User: The target is a cellular retinoic acid-binding protein 2-like sequence from acorn worms (Enteropneusta), possibly a single domain: MKPNFAGLWQAETSENLERIYKNMGIIGDALEIAINESPKIEIRQSGEYFYIKTESKVVGKVEVSFKVGEIYEVPDHRWRNMKHKTSWVGGGKKLQIRPLNGSGSDPIHVYEMIGDDKLVMYLHALGETAKQTFVKQTDKDK

The starting design is a 63-residue minibinder: MKKRFSASDVSFFMEVIQAAADSKSDDEILDYFLKLFDKSEELEKFIKELLKNVRKLLRKLRR

Predicted complex (target, then binder):
């Protein structure tokens, strides 16, 4: 049974993000900005098809659509030409997004559900693992 | 053409944030990234908005 990630998700807590960002070479005030970001994620899911919108004070609004198993890239890919492979992992319980042409410091993202109302996003890079936990929003939280 | 990012594009966001924190001008940052890619109004607008947000946060931190 594949998980249902659909919902509007607000960042609640994080673990080890600072180490991941430091390994990317992020320091000082840039690091402070990065670790204090509190993003929202909107996920729409139909079978193997996903739409993910992320909003934060830093990046504004970014969005992507993909079918699990396919490679996607940024539509104006000439700026980074970054390709991402999406797949089901963890016995089909986790969604993985793996960068294909980055460096070891470019994290693999893995999404997992805890119950029906918590979303966990793992970042794996250079032997380190960070974790961001999101809680499902209601109409009152909009 | 629409520019798209997800949380998985974090390295690009961090490069821009770090360049701003290193006191590189908006023109230097734009020139660097626009040389790497085809010119695109959408990419330019995105980087400008990202820099605007980052500059605001940097001013608050450095006060």
């Amino acid at each position: 049974m594949k998980p249902n990630f659909a919902g509007l998700w607000q960042a609640e807590t994080s673990e080890n993000l600072e180490r991941i960002y430091k390994n990317m070479g992020i320091i000082g005030d840039a690091l402070e900005i990065a670790i204090n970001e509190s993003p929202k994620i909107e996920i729409r899911q139909s079978g193997e098809y996903f739409y993910i919108k992320t909003e934060s004070k830093v990046v504004g609004k970014v969005e992507v659509s993909f079918k699990v198993g396919e490679i996607y890239e940024v539509p104006d890919h000439r700026w980074r030409n970054m390709k991402h492979k999406t797949s089901w992992v963890g016995g089909g319980k986790k969604l993985q997004i793996r960068p294909l042409n980055g460096s070891g410091s470019d994290p693999i993202h893995v999404y997992e559900m805890i119950g029906d109302d918590k979303l966990v996003m793992y970042l794996h890079a250079l032997g380190e693992t960070a974790k961001q936990t999101f809680v499902k929003q209601t109409d009152k939280d909009k | 053409m629409k520019k798209r990012f997800s949380a998985s594009d974090v390295s690009f966001f961090m490069e821009v944030i770090q360049a701003a924190a290193d006191s590189k001008s908006d023109d230097e940052i734009l020139d660097y990234f626009l040389k790497l890619f085809d010119k695109s109004e959408e990419l330019e607008k995105f980087i400008k908005e990202l820099l605007k947000n980052v500059r605001k946060l940097l001013r608050k931190l450095r006060r």

Where does it sit?

Expert: Its first and third helices meet the target's helical region around A30 and I33 and the loop bearing V58, while its N-terminal loop lies against the target's strands. All structures and binding outcomes here are computed, not measured.

User: Does binding survive L36W intact?

Expert: No, predicted binding weakens sharply. The binder's loop residue L36 only grazes target W79, and with tryptophan the binder has no reliable placement. The larger ring may not fit there.

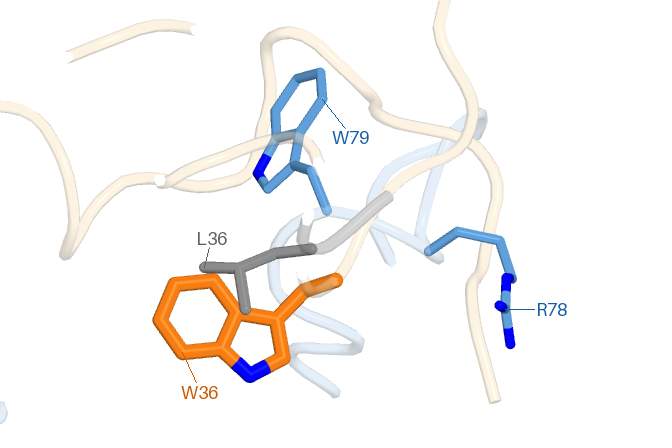
L36W overlaid on the incumbent's pose, with the old side chain gray, the new one orange and target R78 and W79 blue. Each close-up shows one of several predicted models, with close polar atoms joined by dashes; some don't hold up in repeat predictions, and the text doesn't count them.

User: Were the binder to carry D38W, how would it fare against the incumbent?

Expert: Likely on par, so the starting design stays. Neither side chain at this loop position keeps a steady hold on the target, and a new contact between binder A7 and target T54 brings no clear benefit.

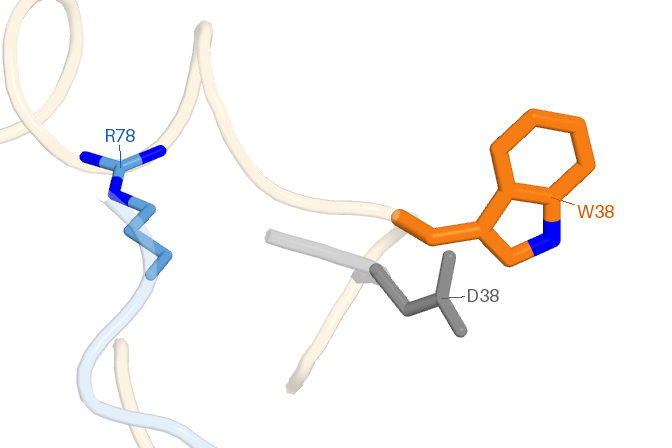
D38W with target R78.

User: Does K3N undermine what the incumbent does well?

Expert: Yes, severely, in the predictions. Binder K3, in the N-terminal loop, has no lasting target contact, yet asparagine leaves no dependable pose. The contacts don't explain this.

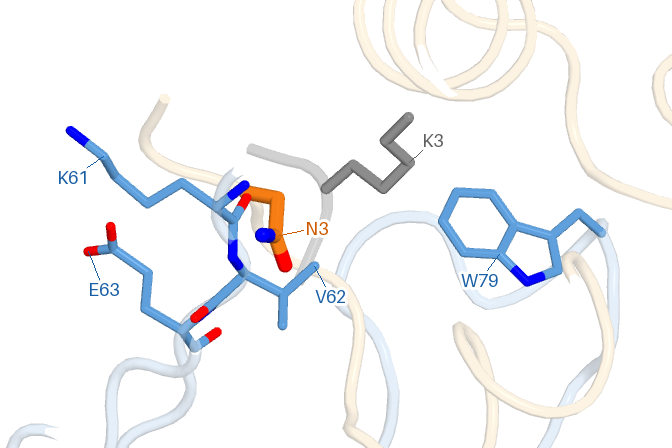
K3N overlaid on the incumbent's pose, with target V62 and E63.

User: Does binding survive S8H intact?

Expert: Yes, and it is predicted to improve, making this candidate the incumbent. The loop serine hydrogen-bonds to target Y72 and H84 and touches H109. Histidine keeps target H109, reaches I97 and hydrogen-bonds to Y111 instead. Its ring plausibly fills more space against these strands while still offering a polar partner. Binder M14 also gains target M24.

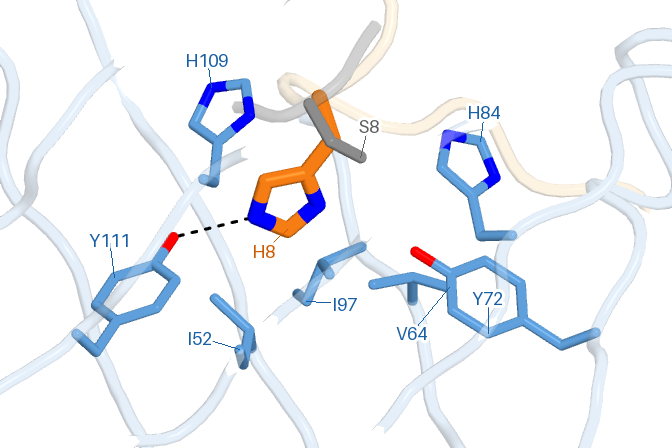
S8H with target Y72, H84, I97, H109 and Y111.

User: How would a candidate with R4K, A7N, L50I and N53W fare?

Expert: Likely far worse, with no trustworthy pose. In the incumbent, binder R4 forms a salt bridge with target E63, and binder A7 touches target T54. Third-helix L50 and N53 both meet target V58, the asparagine bonding to its backbone. Tryptophan could disrupt that bond, but no single change can be blamed.

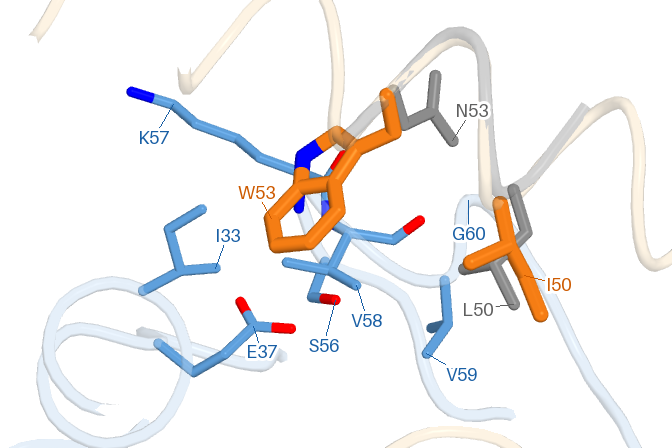
N53W and L50I overlaid on the incumbent's pose, with target K57, V58 and V59.

User: Do D9E, A21L, S40D and L50W together undermine the incumbent?

Expert: Yes, modelled binding falls steeply, and no convincing complex emerges. Binder D9, A21 and L50 normally touch target M82, A30 and V58 respectively, while binder S40 has no steady partner. All three contacting residues grow, so crowding is possible.

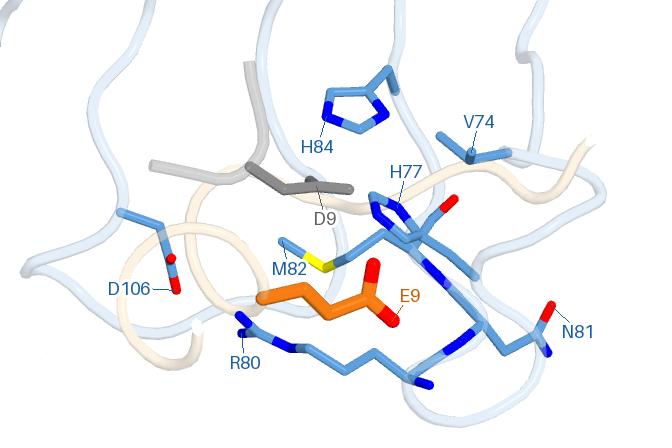
D9E overlaid on the incumbent's pose, with target M82, H84 and D106.

User: Does binding come through V10Y intact?

Expert: No, it is expected to weaken. This first-helix valine rests against target M24 and P107. Tyrosine keeps both and adds target Y21, H109 and L123, while binder D9 loses target M82. The ring touches more, but may fit less comfortably than compact valine.

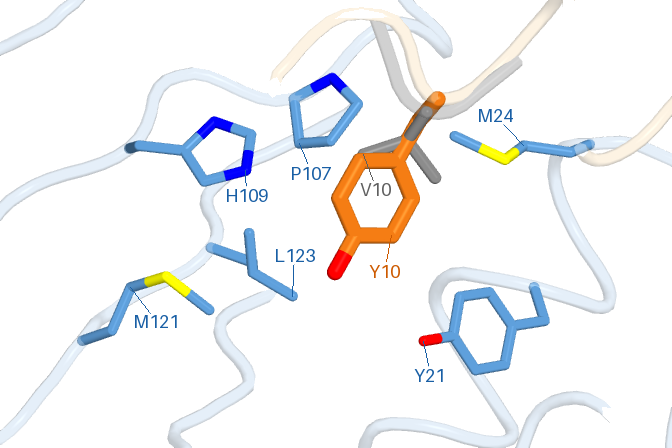
V10Y with target Y21, M24, P107, H109 and L123.

User: With I17V, A21I, L43E and L58H, how would the binder compare?

Expert: Likely worse than the incumbent. In the first helix, the shorter V17 keeps target A30 but loses V58, while binder I21 adds target D29. In the third, H58 trades leucine's contact with target I33 for a hydrogen bond to D29, and position 43 stays unengaged. Lost hydrophobic contact may be the cost, though the changes aren't separated.

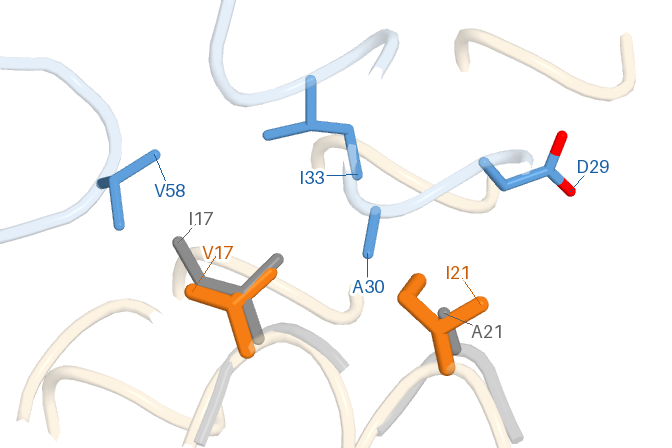
I17V and A21I with target D29, A30, I33 and V58.

User: Does F5L undermine the incumbent?

Expert: No, it keeps pace in the predictions, though it isn't adopted. The loop phenylalanine lies against target V62 and shares a backbone hydrogen bond with E63. Leucine merely brushes those two and V74, suggesting the ring is dispensable here.

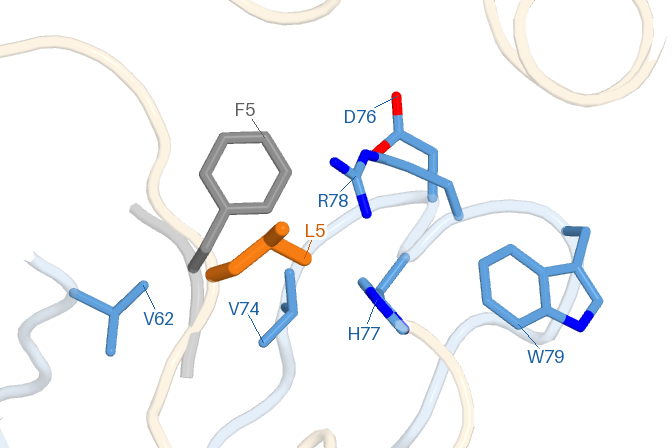
F5L with target V62, V74 and W79.

User: Does binding survive L58F intact?

Expert: No, computed binding drops sharply. The third-helix leucine sits against target I33, whereas phenylalanine also spreads onto D29 and A30. Binder Q18 loses target A30, so the ring may intrude where the first helix docks.

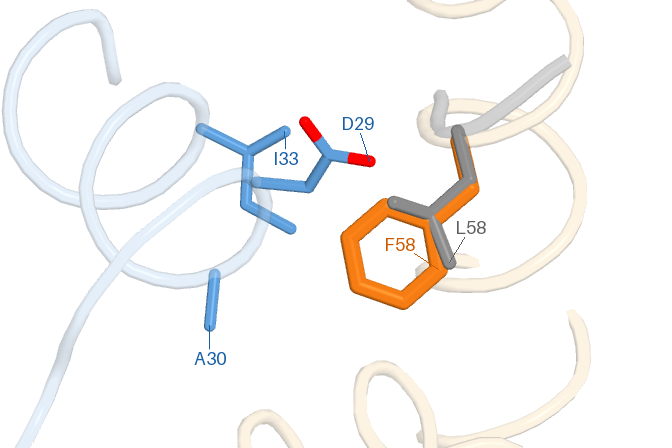
L58F with target D29, A30 and I33.

User: Were the binder to carry Q18E, how would it fare?

Expert: Likely far worse, without a credible bound arrangement. The first-helix glutamine touches target I26 and A30 and hydrogen-bonds to the backbone of I27. Glutamate is similar in size but charged and lacks the amide donor, which may make it a poor partner for that backbone.

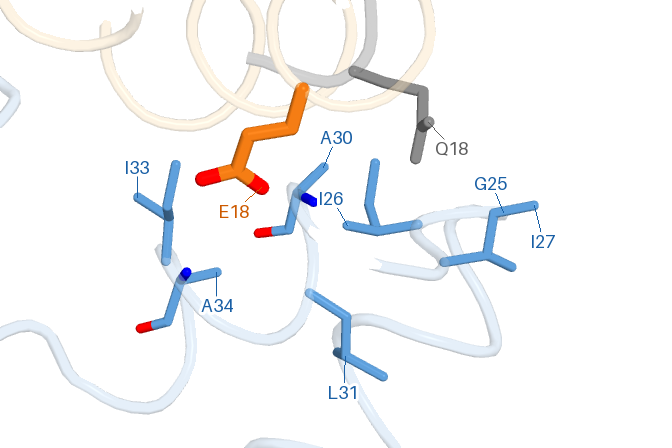
Q18E overlaid on the incumbent's pose, with target I26, I27 and A30.

User: Does F37Y undermine what the incumbent does well?

Expert: No, it is predicted to build on it, and joins S8H in the incumbent. Both rings lie against target R80 from a binder loop. The added hydroxyl may suit these polar surroundings, although that unchanged contact doesn't explain the gain.

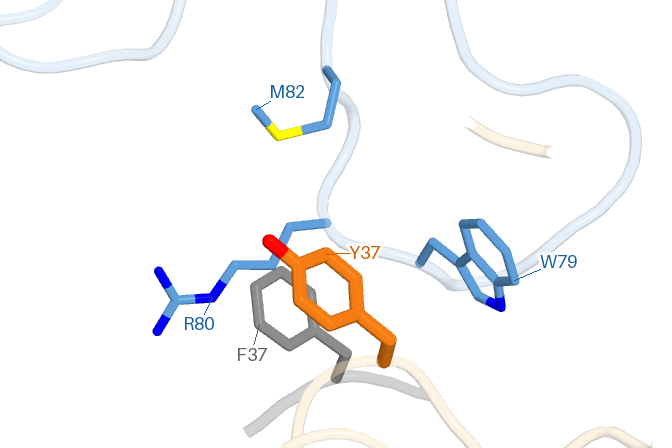
F37Y with target W79, R80 and M82.

User: Does binding survive F5L, D38E, L50M and L61E together?

Expert: No, it is predicted to weaken greatly. Binder L5 meets target W79, binder E38 keeps the salt bridge to target R78 but loses a backbone bond to H77, and binder M50 adds target V59. Third-helix L61 rests on target D29 and E32, and glutamate there puts like charges together near D29. Repulsion is a plausible cause, but isn't isolated.

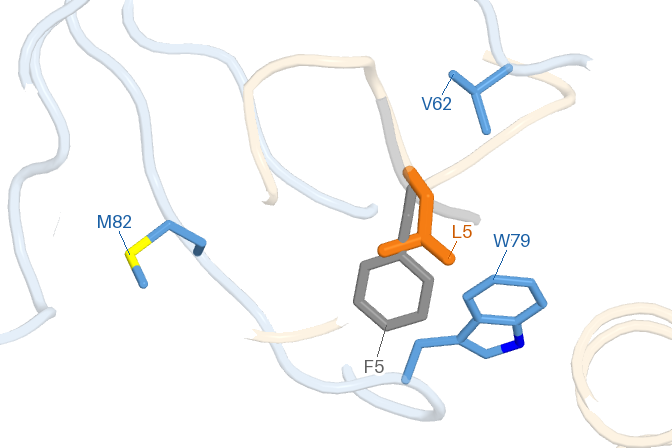
F5L with target V62, W79 and M82.

User: How would a candidate with K3N, F13Y, M14L and V54I fare?

Expert: Likely better, and all four changes carry forward. In the first helix, Y13 retains target V59, while binder L14 keeps target Y21 and I26 but gives up M24 and A34. Third-helix I54 settles against target V58, which valine only skims, and binder N3 grazes target E73. A snugger hydrophobic fit may help, but no change earns individual credit. K3N fares badly alone in the starting design, so its effect apparently depends on context.

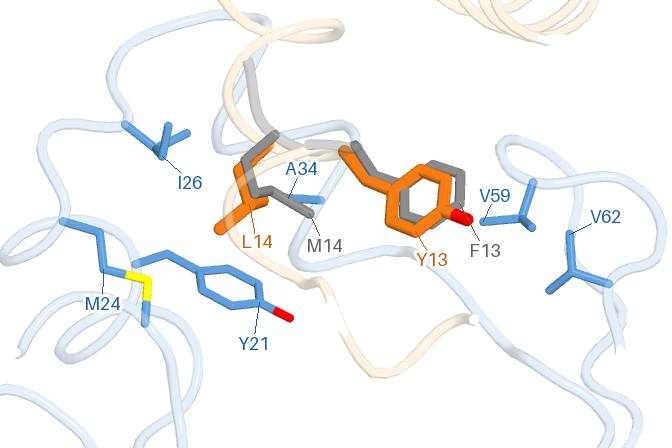
M14L and F13Y with target Y21, M24, I26 and V59.

User: Does A21H undermine this incumbent?

Expert: Yes, the predicted loss is large. The first-helix alanine sits against target A30. Histidine also reaches target D29, while binder Q18 stops touching target A30 and binder R62 no longer rests against target D29. This spot probably has little room to spare.

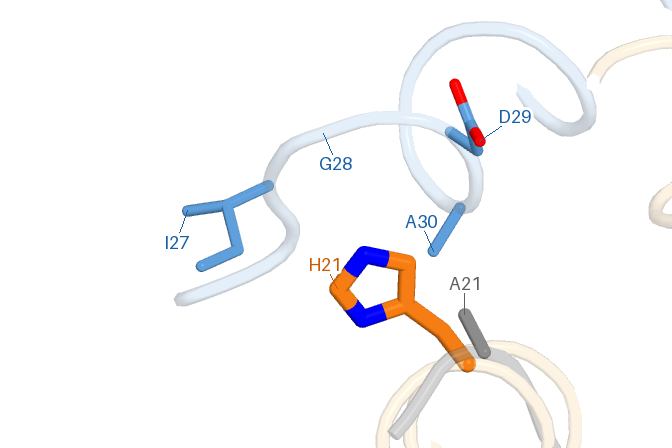
A21H with target I27, D29 and A30.

User: Does binding survive L57F intact?

Expert: No, modelled binding weakens. The third-helix leucine touches target I33 and K57, and phenylalanine adds V58. Elsewhere, contacts shift both ways, with binder F5 losing target V62 and P75 and binder L14 gaining target M24. The ring may nudge the whole binder.

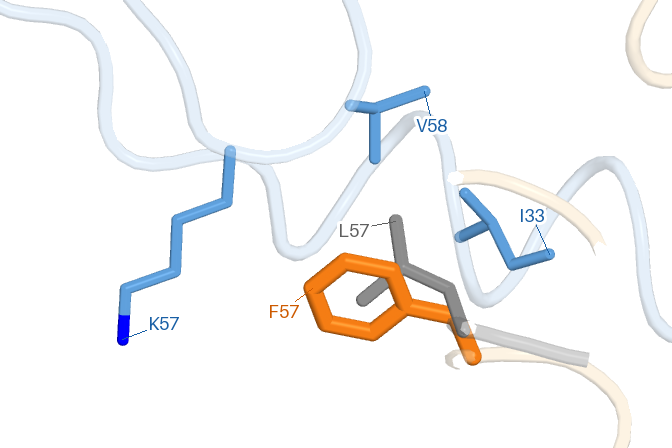
L57F with target I33, K57 and V58.

User: Which design comes out best overall?

Expert: The one carrying K3N, S8H, F13Y, M14L, F37Y and V54I: MKNRFSAHDVSFYLEVIQAAADSKSDDEILDYFLKLYDKSEELEKFIKELLKNIRKLLRKLRR

It is predicted to bind far better than the start, with a confidently modelled interface.

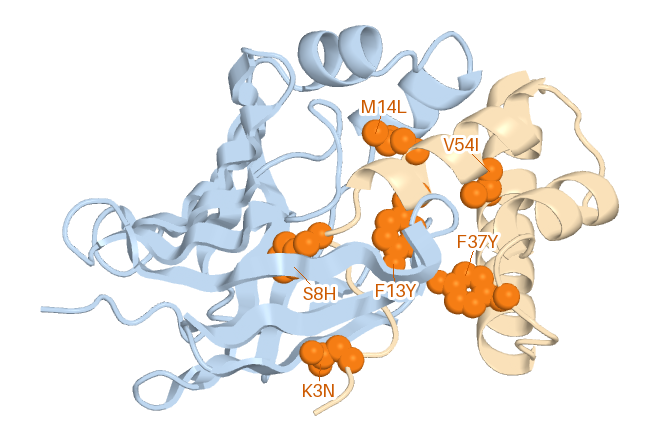
The final complex, with the target pale blue, the binder pale orange and side chains that differ from the start as orange spheres.

User: What does this target want from a binder?

Expert: The predictions favor polar rings at two binder loop positions. In the final complex, histidine at 8 lies against target I97 and H109 and hydrogen-bonds to Y72 and Y111. Tyrosine at 37 hydrogen-bonds to the target backbone at D76 and R80. The favored design also keeps amides at binder 18 and 53, which bond to the target backbone at I27 and V58.

Around target A30, I33 and V58, the predictions favor aliphatic binder side chains, with isoleucine at 17 and 54, leucine at 57 and 58, and a small alanine at 21, though the evidence for 17 and 54 comes from combined changes. They disfavor the larger rings tried at binder 10, 21, 36, 57 and 58, even where these add contacts, along with glutamate at 18 and, less certainly, at 61 beside target D29.